Side-chain replacements in a nanobody against a flavodoxin-like protein

The target was a flavodoxin-like domain-containing protein from Ligilactobacillus agilis, possibly just one domain of it. Its site consisted mostly of loops, with a few residues from helices and a strand.

Target sequence: MIPMNDRLVIYFSQTKRTEKIANLIGQACKASPYPIQVTVPYSSKDLDWTLPNSRANQEMENPAARPDLKPLKLELTGEPKIFLGYPLWWSQAPRAINTFLDTYDLSGYKLYLFCTSGSSSIDKSVRELSKTYPQLNIQAAHRFANDTTLAQIETWLKSL

Starting nanobody: QLQLQESGPGLVKPSETLSLTCTVSGGSVSLKHVNWGWIRQPPGKGLEWIGHIDHSGSTNYNPSLENRVTISVDTSKNQFSLKLSSVTAADTAVYYCAREDMGPDDDLHRGQGTLVTVSS

This is the structural model for those sequences.
Amino acid sequence: MIPMNDRLVIYFSQTKRTEKIANLIGQACKASPYPIQVTVPYSSKDLDWTLPNSRANQEMENPAARPDLKPLKLELTGEPKIFLGYPLWWSQAPRAINTFLDTYDLSGYKLYLFCTSGSSSIDKSVRELSKTYPQLNIQAAHRFANDTTLAQIETWLKSL
Amino acid sequence: QLQLQESGPGLVKPSETLSLTCTVSGGSVSLKHVNWGWIRQPPGKGLEWIGHIDHSGSTNYNPSLENRVTISVDTSKNQFSLKLSSVTAADTAVYYCAREDMGPDDDLHRGQGTLVTVSS
């Protein structure tokens, strides 16, 4: 029996919140998630939005910021549905997502976005990514709360 | 430590304006990189986001409510407020004020809530 593995889960996470959701989606899809990793890791000071010149603040204030990524080996044969996940930073995708989309041409695939946030909607991030990458075929986008269950993820996946 | 306290009438007549105030202590309504928001929960239903305002006075409202909602800030009293006009029984809910952090953790801090009943 040849298993059908037609879904690919890719995510960026710095505080494990998005990683947890990506792992649940991967469990529901029987697919191991692929982490997007920056070459220079974020320190706690880099993530501290209260510091005026923190790395996160500076990256999000600059639309052209592209933090370097470790290479990611993606299996794209078979035209998988691609799930791309990120935490919201100032209601947008972290710039590592922009570096990822610059590096890997996903224009030929159905793309499903997901985010984690305490309260902010995914909508602004989708609008901004769509403006920057008009070639993307974004099929759906969904925000997950920190207490999201596997059953809730399965329900969302069935709705796609 | 941050505390958010809702205040206002618990009973509002239909067609009138619901008016609530959130008093902020342990922090400033002028803080950058946060939004000051209102959320409600009707009896037996889930939470519904109403809208928020930031330090610059820029607002965003839930599209289903936006024609009836005004959120404002009073820096001199360290407060922000909600006005919801033309209320009906459907607007009966527990109302919460909240601080929505915008940075990488995107945390939400909300008050205990106050029940507002719309009734004759």

On the target, Trp49, Trp89, Trp90 and Leu47 offered aromatic and hydrophobic surface, the loop from Ser117 to Ser120 offered hydroxyl and backbone groups, and Arg17 supplied a positive charge. Numbering runs sequentially along each chain and follows no antibody scheme.

All structures and binding changes here were computed predictions, not laboratory observations. Each step changed the nanobody that ranked best at that point, called the template.

Step 1 combined Lys32→Tyr and His33→Val in CDR1, and the variant ranked worse than the start. Lys32 had only grazed target Trp49, whereas His33 had rested against it and hydrogen-bonded to target Trp90. Valine's side chain cannot form that bond, which may have mattered, but the variant gave no reliable pose and the two effects could not be separated.

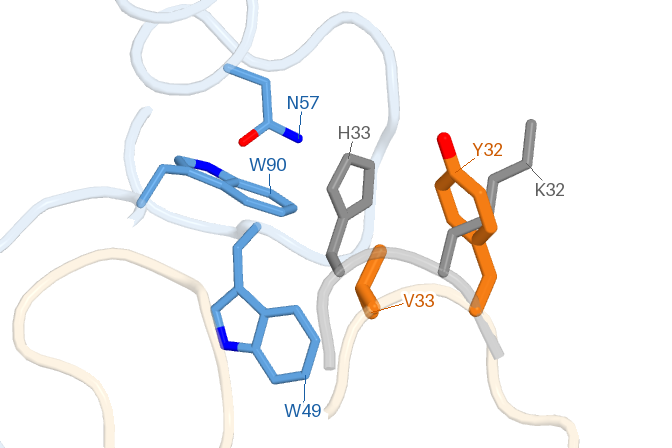
Lys32→Tyr and His33→Val, with old side chains in gray, new ones in orange, and target Trp49, Asn57 and Trp90 in blue. Dashes in these pictures mark polar contacts in a single prediction; the discussion ignores those that don't recur across predictions.

In step 2, Asp101→Thr in CDR3 increased predicted affinity and was kept. Both residues lay against target Trp49, and a small neutral side chain probably suited the ring better than a carboxylate, which is costly to remove from water. Elsewhere, binder Asp105 and Asp106 gained hydrogen bonds to target Trp89 and Leu88 respectively, while Asp105 lost its backbone bond to target Arg17 and binder His33 lost its bond to target Trp90.

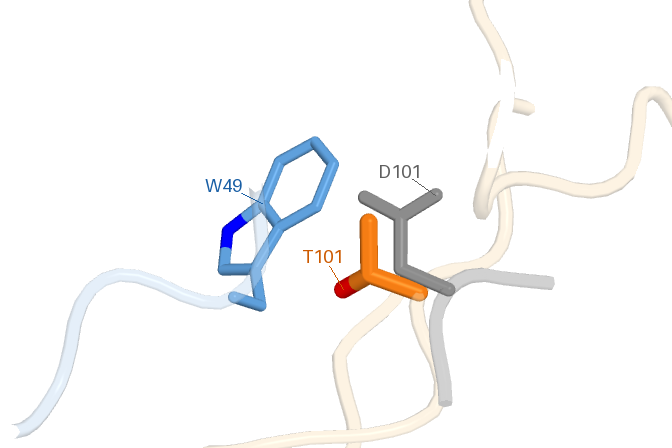
Asp101→Thr beside target Trp49.

Step 3 paired Asp105→Gly with Asp107→Val and came out far behind in the prediction. Asp105 had hydrogen-bonded to target Thr15 and Trp89, while glycine made only a backbone bond to target Arg17. Asp107 had formed a salt bridge with that arginine, and valine found no steady partner. Losing these polar contacts was a likely cause, though neither replacement could be blamed individually.

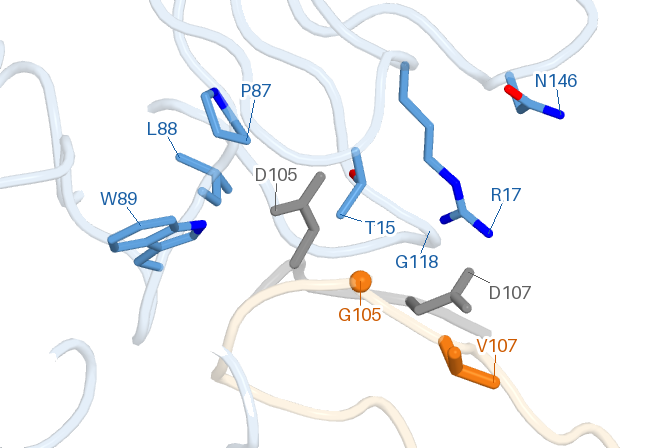
Asp105→Gly and Asp107→Val near target Thr15, Arg17 and Trp89.

With Asp107→Lys in step 4, predicted affinity decreased. The salt bridge to target Arg17 gave way to a glancing contact, and binder Asp105 lost its hydrogen bond to target Thr15. Putting one positive charge beside another plausibly explained the drop.

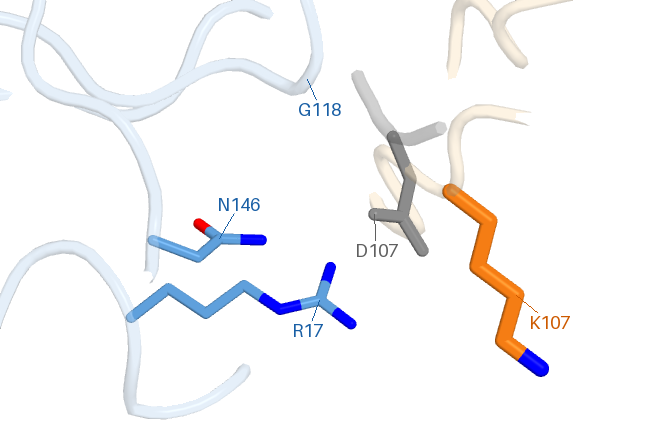
Asp107→Lys with target Arg17, Gly118 and Asn146.

Step 5, Gly103→Asp in CDR3, scored far below the template. The glycine had lightly brushed target Trp49, Trp89 and Trp90, and the variant could not be placed with confidence. There may have been no room for a charged side chain among those rings, or the loop may have needed backbone angles that glycine adopts most easily.

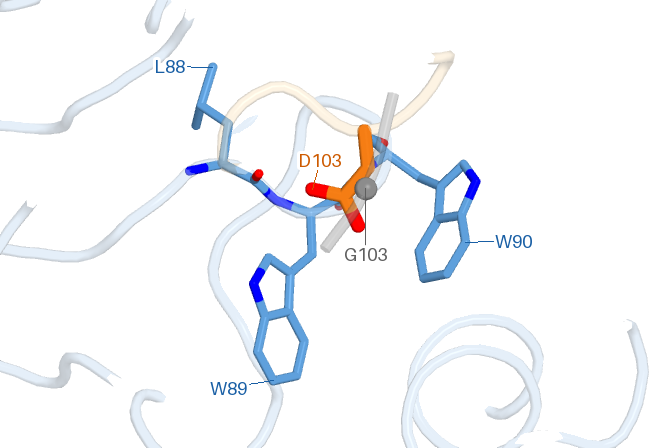
Gly103→Asp laid onto the template's pose, with target Leu88, Trp89 and Trp90.

For His33→Gln in step 6, the predicted effect was negative. In this template the histidine only skimmed target Trp49, and glutamine made similarly faint contacts with target Trp49, Thr50 and Asn57. The contacts did not explain the difference.

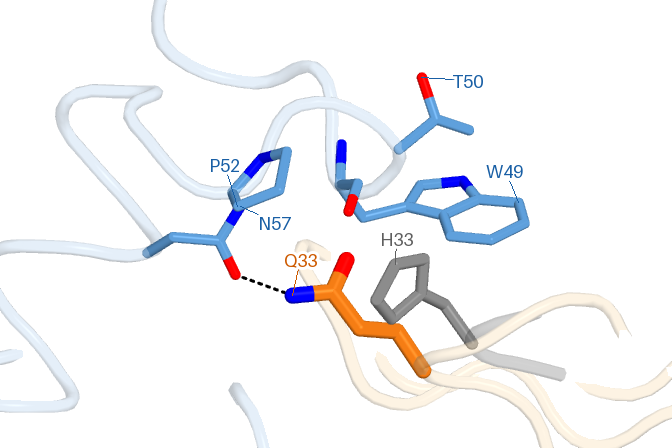
His33→Gln near target Trp49, Thr50 and Asn57.

Step 7, Met102→Leu in CDR3, ranked about level with the template, so methionine stayed. Both residues leaned on target Trp90 and shared a backbone-to-backbone hydrogen bond with it. That bond needs no particular side chain, and either hydrophobic residue apparently covered the tryptophan adequately.

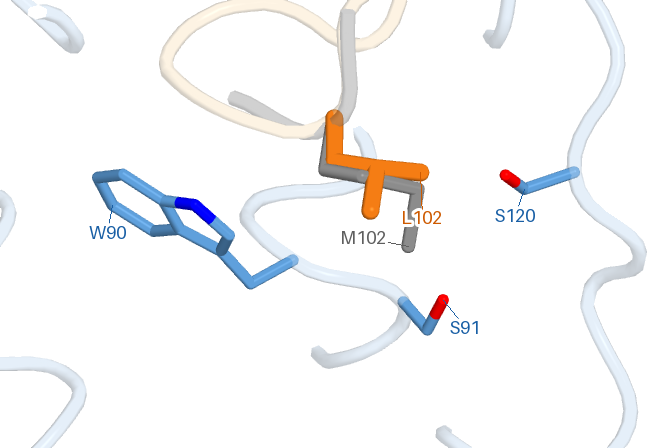
Met102→Leu with target Trp90, Ser91 and Ser120.

In step 8, Asp106→Leu decreased predicted affinity sharply. Asp106 had made backbone-to-backbone bonds with target Leu88 and Gly118, along with hydrogen bonds to the target backbone from Gly118 to Ser120 and to the Ser120 side chain. No trustworthy pose emerged for the variant. Leucine's side chain cannot hydrogen-bond, so it probably left polar groups in this loop without partners.

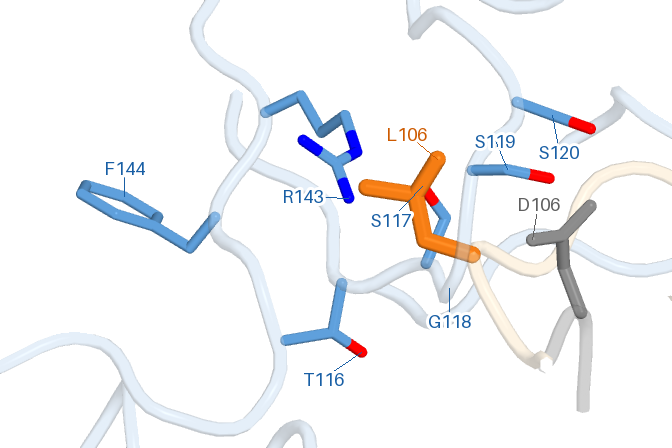
Asp106→Leu laid onto the template's pose, beside target Thr116 through Ser120.

Step 9 joined Asp105→Pro with Asp106→Asn and came out ahead in the prediction, making this the new template. Proline traded the aspartate's hydrogen bonds for packing against target Thr15 and Arg17. Asparagine kept the bonds to target Gly118 and the contact with Ser117, but no longer bonded to target Ser119 or Ser120.

Meanwhile, binder Glu100 gained a bond to the backbone of target Gly118, binder His33 regained its bond to target Trp90, and the nanobody's own framework Trp49 met target Ser119. Proline may have stiffened CDR3, and removing two acids may have eased repulsion within that loop, but the gain belonged to the pair.

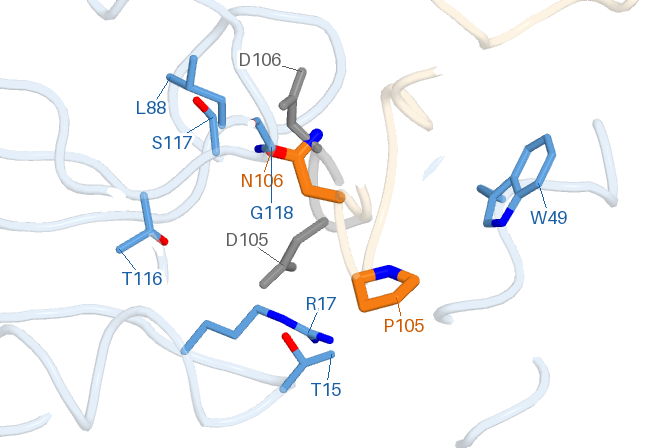
Asp105→Pro and Asp106→Asn with target Thr15, Arg17, Ser117 and Gly118.

Step 10, Arg99→Leu in CDR3, scored above the template and was carried forward. Arginine had been in marginal contact with target Trp49, and leucine had no lasting contact with the target at all. Binder Asp107, however, gained a hydrogen bond to target Asn146. The benefit was presumably indirect, perhaps through the way the base of CDR3 positioned the rest of the loop.

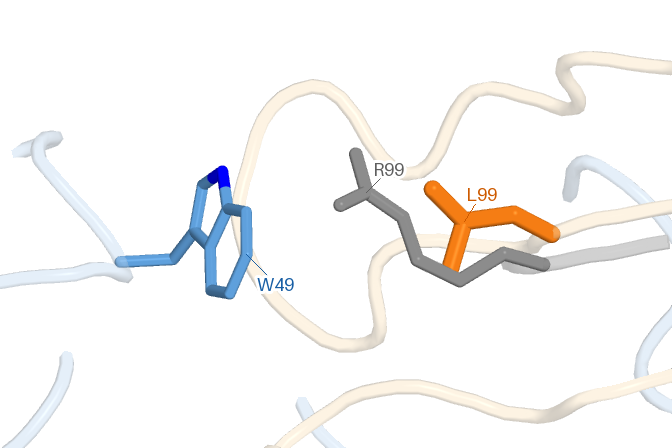
Arg99→Leu with target Trp49.

Leu108→Pro, in step 11, ranked far worse. Leucine had sat against target Gly118, whose lack of a side chain lets a partner approach closely. The proline variant had no dependable pose. It may have lost that packing, or its constrained backbone may have displaced the neighboring binder residues Asn106 and Asp107.

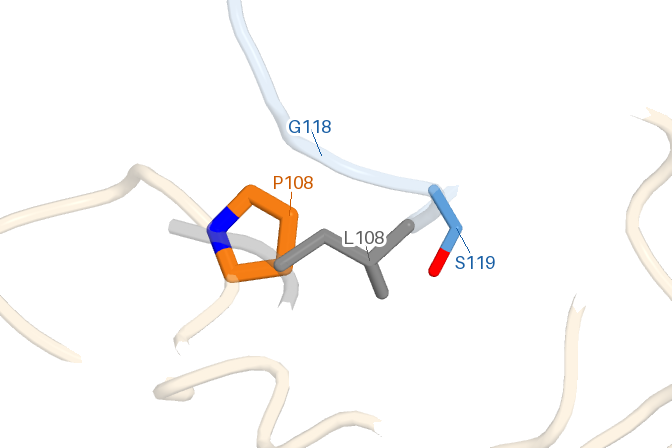
Leu108→Pro beside target Gly118 and Ser119.

Step 12 introduced Pro104→Trp and Asp107→Gln, and the predicted effect was strongly negative. Pro104 had nestled among target Leu47, Ala56, Trp89 and Trp90, while Asp107 had held target Arg17 and Asn146. Tryptophan was possibly too bulky for that space, and neutral glutamine cannot make a salt bridge. With both changed and the resulting pose uncertain, their shares remained unknown.

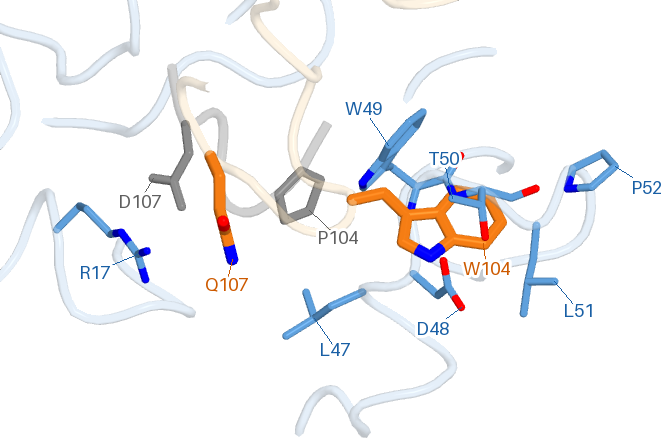
Pro104→Trp and Asp107→Gln laid onto the template's pose, near target Arg17, Leu47 and Trp49.

In step 13, Thr101→Arg came out behind in the prediction. Arginine still lay against target Trp49, but binder Asn106 lost a hydrogen bond to the backbone of target Leu88, and binder Asp107 lost its bond to target Asn146. Threonine had now outranked both an acid and a base, suggesting that a compact, uncharged residue suited this position.

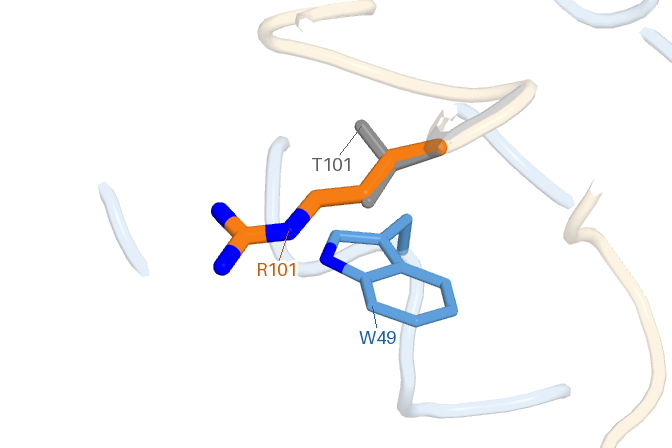
Thr101→Arg beside target Trp49.

Step 14, Glu100→Ser in CDR3, brought a large decrease in predicted affinity. Glutamate had hydrogen-bonded to the target backbone at Gly118, Ser119 and Ser120, and to both serine hydroxyls. Serine retained only a contact with target Gly118 and a bond to Ser119. It was probably too short to replace the carboxylate's network, and new contacts between binder His52 and target Ser119 did not make up the loss.

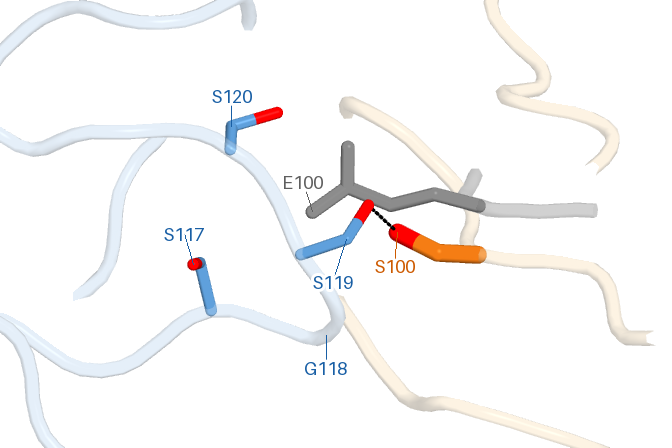
Glu100→Ser with target Ser117 through Ser120.

Step 15 combined His33→Ala with Gly103→Pro and scored far below the template. His33 had touched target Trp49 and bonded to Trp90, while Gly103 had just reached both rings. The variant's placement was unreliable. Alanine removes the histidine ring and proline restricts the backbone, so either could have contributed, in line with the earlier single replacements at these positions.

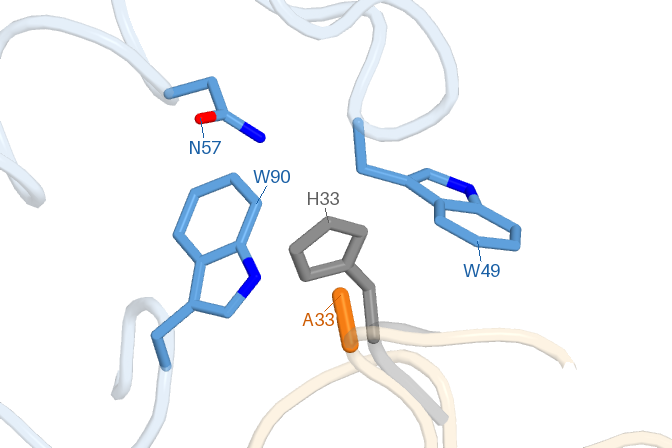
His33→Ala laid onto the template's pose, with target Trp49, Asn57 and Trp90.

The best design overall came from step 10. It carried Arg99→Leu, Asp101→Thr, Asp105→Pro and Asp106→Asn, ranked far better than the start, and had a confidently predicted interface.

Final nanobody: QLQLQESGPGLVKPSETLSLTCTVSGGSVSLKHVNWGWIRQPPGKGLEWIGHIDHSGSTNYNPSLENRVTISVDTSKNQFSLKLSSVTAADTAVYYCALETMGPPNDLHRGQGTLVTVSS

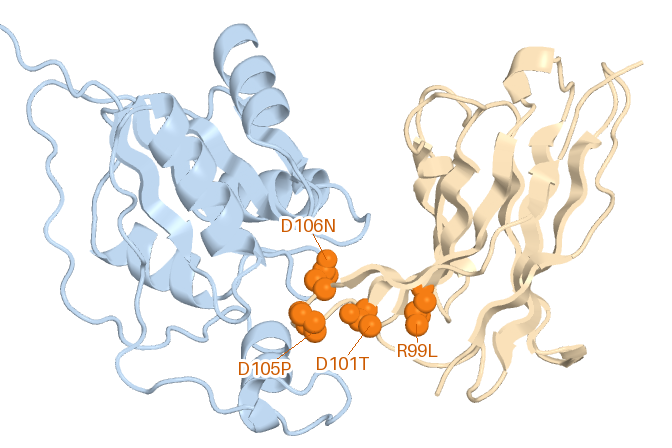
The final complex, with the target in pale blue, the binder in pale orange, and side chains that differ from the start as orange spheres.

Taken together, the predictions favored an interface carried mainly by CDR3. Against the target's tryptophans, they preferred a small neutral residue at binder position 101, accepted methionine or leucine at 102, and favored glycine at 103 and histidine at 33. Binder Pro104 filled the hydrophobic patch, although it was never replaced alone.

At the target's serine-rich loop, they favored the binder's long, acidic Glu100, a polar residue at 106 and leucine at 108. Target Arg17 was best matched by an acid at binder position 107. Binder Pro105 and Asn106 were favored as a pair, and Leu99 despite having no steady target contact. The changes to avoid, by these predictions, were a charge at binder position 101 or 103, a short side chain at 100, a hydrophobic one at 106, a positive one at 107, and proline at 108.